The target is a DUF2703 domain-containing protein from Chloroflexota: MEKIQFLFIEECPSTEQTWNDLLDCLNILGITIQPERIAIQDDFEAEFHCFQGSPSIKVDGVDLWKRDQAEFHMGYRSYTTPDGLSDRPTQEMLTDQLKLHL

The starting binder is a nanobody of 124 residues: QVQLQESGGGLVQAGGSLRLSCAASEHTDSIKLVGWFRQAPGKEREFVAAIRLSSDRPYYADSVKGRFTISRDNAKRTQYLQMSSLKPEDTAVYYCAAATPNGSAYRAESWDYWGQGTQVTVSS

The site centers on a helical stretch of the target, where the aromatic rings of F44 and F48 lie among the acidic D42, D43, E45 and E47, with H49 alongside. The binder covers the rings with L33 from CDR1, framework residue F47, A50 and Y59 from CDR2, and much of CDR3. Numbering runs sequentially along each chain and follows no antibody scheme. All structures and effects described here are predictions of a structural model, plausible but untested by experiment. Each step makes an edit to the reference, meaning the best design so far, which at first is the starting binder.

Step 1 is A99W, in CDR3, where the alanine's methyl group rests against target F48. In the computational screen, A99W is predicted to weaken binding greatly. The variant has no reliable placement on the target, so its contacts cannot be read. A likely reason is that a space suited to a methyl group cannot take an indole ring.

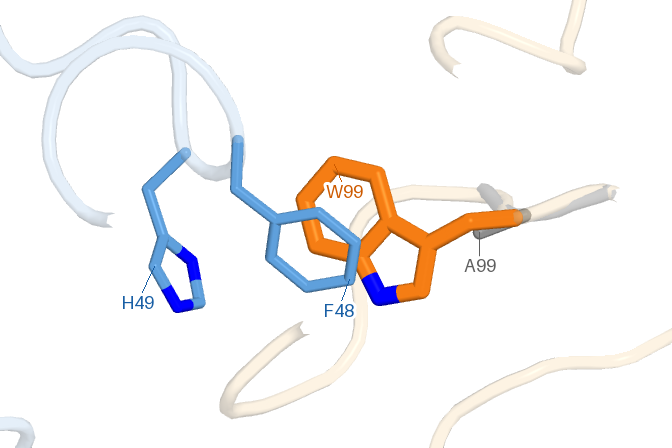
A99W laid onto the reference pose near target F48 and H49, with the old side chain in gray, the new one in orange and target residues in blue. The close-ups each come from a single predicted structure, whose polar contacts are dashed; the text counts only contacts that most of the models share.

Step 2 is S55E, at a CDR2 serine that only grazes target E47 and A70. When S55E is modeled, the complex is destabilized, and the edit is dropped. The binding geometry becomes uncertain. The edit would bring a carboxylate close to that of target E47, so charge repulsion is a reasonable explanation.

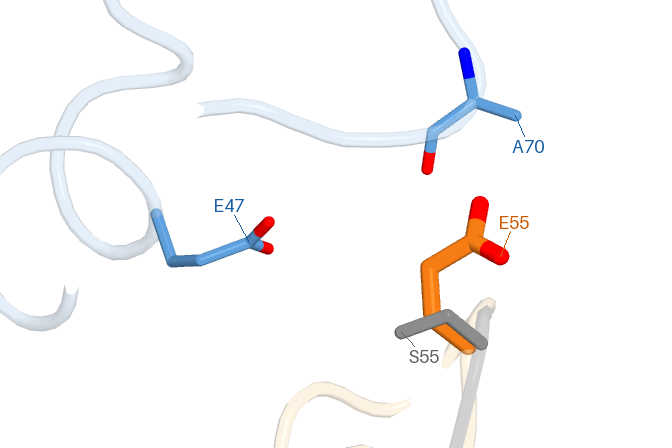
S55E with target E47 and A70.

Step 3 is P101I, which replaces a CDR3 proline lying against target F48. Incorporating P101I is expected to reduce affinity, and the model settles on no clear pose. Isoleucine is also hydrophobic, but it lacks the ring that restrains the backbone, and that restraint may help CDR3 hold its shape against the target.

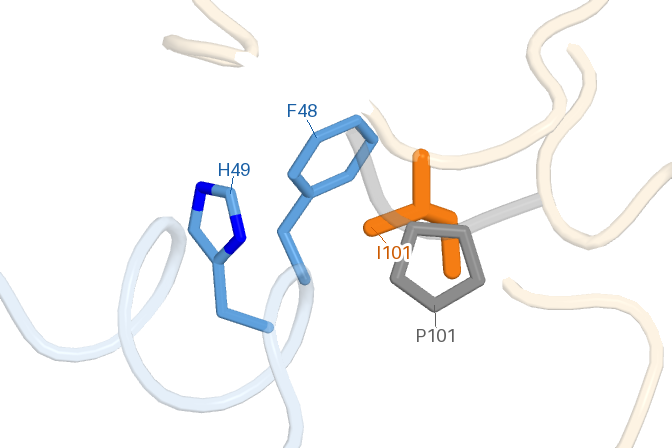
P101I with target F48 and H49.

Step 4 is A105R. This CDR3 alanine touches target F44 and F48, while its backbone hydrogen-bonds to target E45. With A105R, predicted binding comes out weaker than for the reference. No dependable arrangement of the complex emerges. Arginine might seem a good match for an acidic site, but this position faces the aromatic rings and probably has little room for a long, charged side chain.

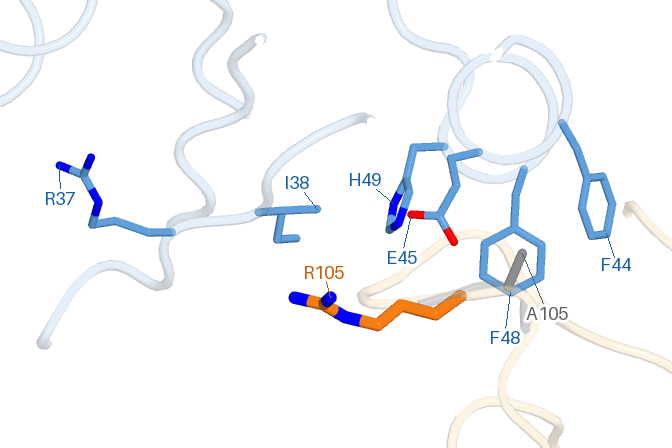
A105R laid onto the reference pose, with target R37, I38, F44, E45, F48 and H49.

For step 5, consider P101V, another replacement of the proline that meets target F48. Relative to the reference, the computed affinity is sharply lowered, and the binder cannot be placed with confidence. Valine and isoleucine both branch at the beta carbon and favor backbone shapes different from proline's, so both results fit a role for proline in shaping the loop. The contacts do not explain why valine fares worse.

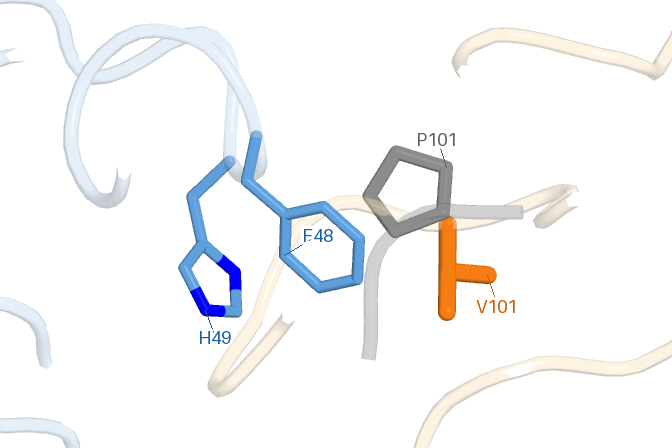
P101V laid onto the reference pose, beside target F48 and H49.

Step 6 is Y59K, in CDR2. The tyrosine lies against target D43, F44 and E47 and hydrogen-bonds to E47. The calculations indicate that Y59K strongly favors complex formation, and this variant becomes the reference. K59 keeps contact with target F44 and forms a salt bridge with target D42. Lysine probably suits this border between nonpolar and acidic surface because it offers a hydrocarbon stem to one and a positive tip to the other.

The rest of the interface shifts too, so the salt bridge may be only part of the gain. Binder K32 now meets target F48, binder R52 reaches target F44, and the backbone of binder P101 hydrogen-bonds to target Q5. Meanwhile binder F47 and A105 come away from target F44, and binder A99 from target F48.

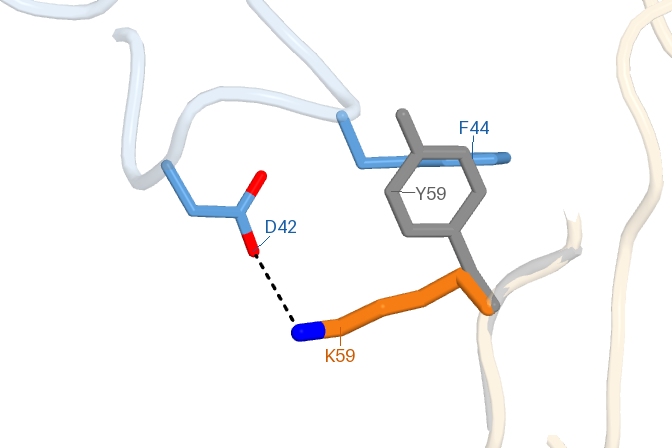
Y59K with target D42 and F44, the earlier binder laid onto the new pose.

Step 7 is L33Y, at the CDR1 leucine that spans target F44 and F48. In the screen, L33Y is predicted to weaken binding severely, so the leucine stays. Y33 still touches both rings, but its neighbors partly revert to their starting arrangement. Binder F47, A99 and A105 regain their ring contacts, binder K32 and R52 lose theirs, and the salt bridge from binder K59 to target D42 breaks. The larger side chain seems to push the binder out of its more favorable seating.

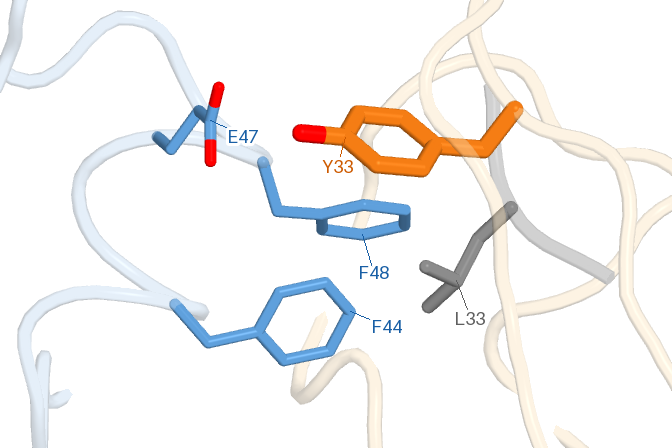
L33Y with target F44, E47 and F48.

Step 8 is Y106A. This CDR3 tyrosine hydrogen-bonds to target D42 and lies across target D42, F44 and E45. When Y106A is modeled, the complex is heavily destabilized, with no trustworthy pose left to inspect. A methyl group can replace neither the broad ring nor its hydroxyl, so this part of the site is probably left uncovered.

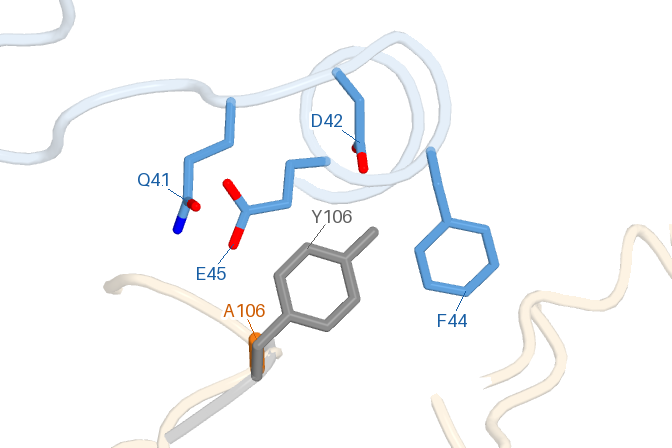
Y106A laid onto the reference pose, with target Q41, D42, F44 and E45.

Step 9 is Y106L, at the same tyrosine over target D42, F44 and E45. Incorporating Y106L is expected to reduce affinity by a wide margin, and again the pose is unresolved. Leucine offers more nonpolar bulk than alanine, but bulk alone appears insufficient. The position may need the flat ring, the hydroxyl or both.

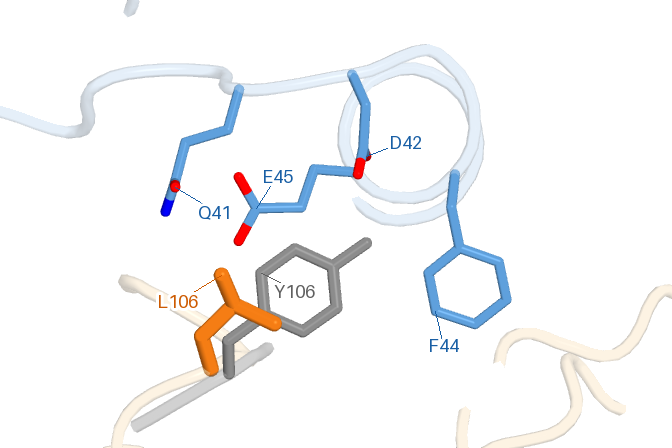
Y106L laid onto the reference pose, with target Q41, D42, F44 and E45.

Step 10 is S104A, in CDR3. In the current reference, the serine hydrogen-bonds to target Q41 and E45. With S104A, computed binding comes out far weaker than for the reference, and the model gives no firm placement. Since the edit removes only a hydroxyl, the polar bonds made by that group probably help anchor the loop.

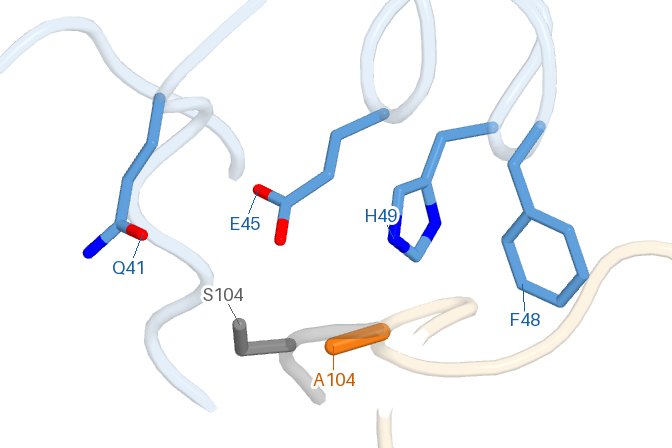
S104A with target Q41, E45, F48 and H49.

For step 11, consider N102R, at a CDR3 asparagine that hydrogen-bonds to target K3 and Q5. Relative to the reference, the predicted affinity is raised, and N102R is carried forward with Y59K. The arginine gives up those hydrogen bonds and only brushes target Q5, E36, I38, F48 and H49, so direct contacts do not account for the gain. Longer-range attraction to target E36 and the generally acidic surface is one possibility, though no salt bridge appears.

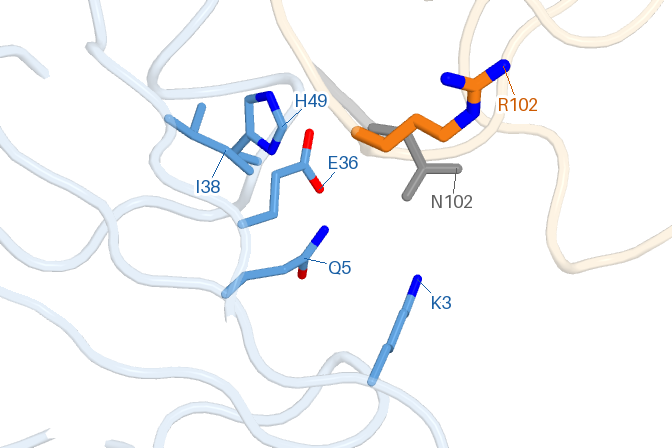
N102R with target K3, Q5, E36, I38 and H49.

Step 12 is S54D, at a CDR2 serine with no consistent contact to the target. The calculations indicate that S54D is roughly neutral toward complex formation, and the reference is unchanged. The aspartate finds no lasting partner either. An acid is probably tolerated here, unlike at neighboring binder position 55, because it stays clear of the target surface.

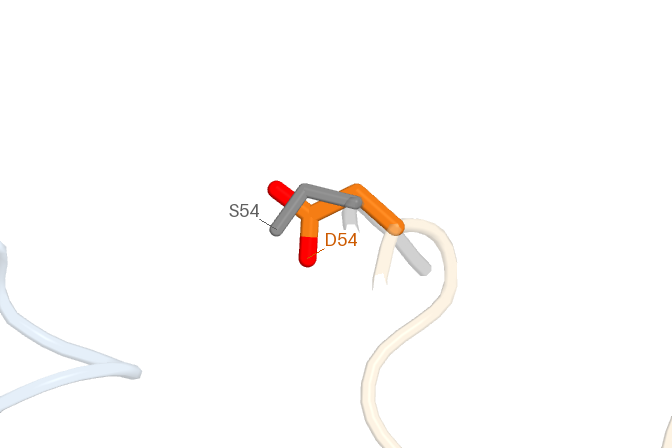
S54D, with no target residue near enough to be drawn.

Step 13 is T100G, at a CDR3 threonine in only glancing contact with target F48. In the screen, T100G is predicted to weaken binding greatly, and the variant has no well-defined pose. So light a contact hardly explains so large a loss. Glycine frees the backbone, and it may loosen the stretch of CDR3 that presents binder P101, S104 and Y106 to the target.

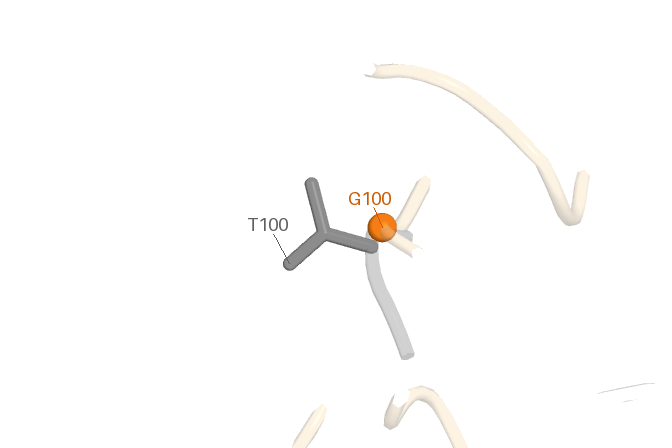
T100G laid onto the reference pose, with no target residue near enough to be drawn.

Step 14 is R52H, in CDR2. The arginine lies against target F44 and E47 and forms a salt bridge with E47. When R52H is modeled, the complex is stabilized, and the edit joins Y59K and N102R in the reference. H52 hydrogen-bonds to the backbone of target F44 and nestles against target F44, E47 and F48. Binder S55 picks up a hydrogen bond to target E47, while binder A99 and A105 return to target F48 and F44, respectively. A compact ring that can also hydrogen-bond seems to fit the aromatic patch well enough to outweigh the lost salt bridge.

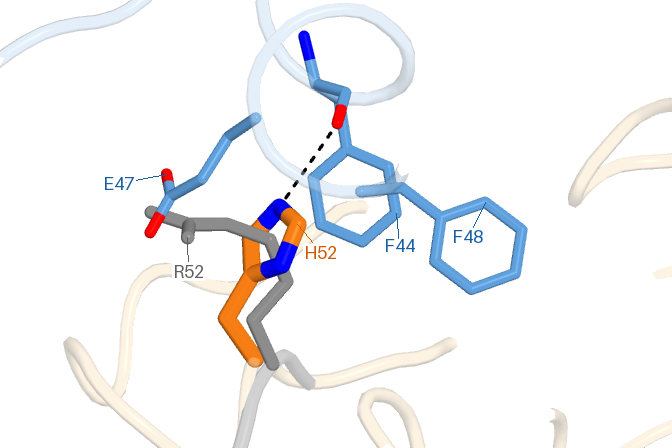
R52H with target F44, E47 and F48.

Step 15 is Y106D. In this reference the tyrosine still hydrogen-bonds to target D42 and covers target D42, F44 and E45. Incorporating Y106D is expected to reduce affinity steeply. D106 makes only faint contact with target E45, and binder S104 loses its hydrogen bonds to target Q41 and E45. A new hydrogen bond from binder S54 to target E47 does not make up the difference. The edit removes the ring and sets a negative charge near target acids, and both changes probably contribute.

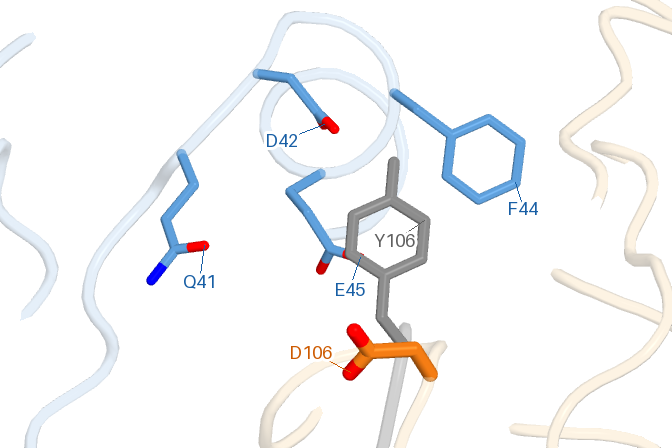
Y106D with target Q41, D42, F44 and E45.

Step 16 repeats Y106L, now with N102R and R52H present, again removing the ring that lies on target D42, F44 and E45. With Y106L, modeled binding comes out weaker than for the reference, though the drop is smaller than in step 9. This time the contacts can be read. L106 just grazes target E45, with no hold on target D42 or F44, and binder S104 loses its hydrogen bond to target Q41. The tyrosine thus appears both to make its own contacts and to steady the nearby serine.

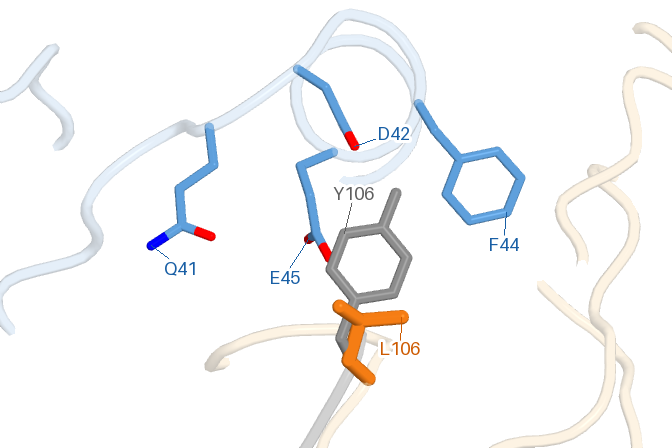
Y106L with target Q41, D42, F44 and E45.

For step 17, consider S104R, at the serine that hydrogen-bonds to target Q41 and E45. Relative to the reference, the predicted affinity is lowered, and the serine stays. R104 keeps a hydrogen bond to target Q41, lies along that residue and forms a salt bridge with target E45, which binder A105 now also presses against. These contacts look favorable and do not explain the loss. Perhaps fixing a long, flexible side chain in place and stripping water from its charge costs more than the new interactions return.

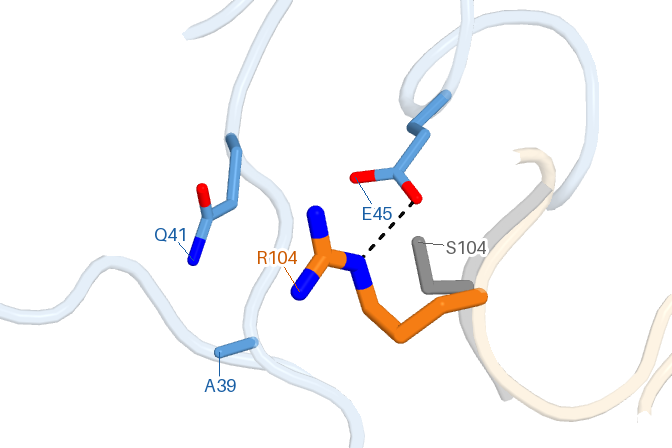
S104R with target A39, Q41 and E45.

The best design overall carries Y59K, N102R and R52H. It has a confidently modeled interface and is predicted to bind far better than the starting nanobody. Its sequence is: QVQLQESGGGLVQAGGSLRLSCAASEHTDSIKLVGWFRQAPGKEREFVAAIHLSSDRPKYADSVKGRFTISRDNAKRTQYLQMSSLKPEDTAVYYCAAATPRGSAYRAESWDYWGQGTQVTVSS

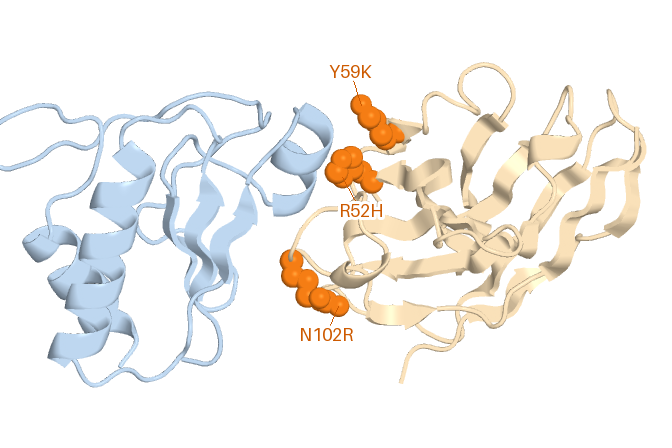
The whole final complex, with the target in pale blue, the binder in pale orange and the side chains that differ from the start as orange spheres.

Against this target, the predictions favor a close-fitting cover over target F44 and F48, built mostly from compact side chains. On the binder, that means leucine at 33, alanine at 99 and 105, proline at 101 and histidine at 52, whose ring combines packing with a hydrogen bond. Binder K32 and A50 also touch this patch, though neither is varied here.

Around the rings, the predictions favor well-placed partners for the target's acidic and polar groups. Binder K59 pairs with target D42, the small hydroxyl side chain of binder S104 holds target Q41 and E45, and binder Y106 bonds to target D42 while covering F44 and E45. Binder S55 and R57 engage target E47. Arginine is preferred to asparagine at binder position 102, for reasons the contacts leave open.

The predictions disfavor added bulk at binder positions 33, 99 and 105, an acid at 55 or 106, and loss of either the Y106 side chain or the S104 hydroxyl. They also disfavor glycine at 100 and beta-branched residues at 101, probably because CDR3 must keep its shape. Positive charge is no general remedy for this acidic site: in the model it helps at 59 and 102, but arginine loses to a smaller residue at 52, 104 and 105.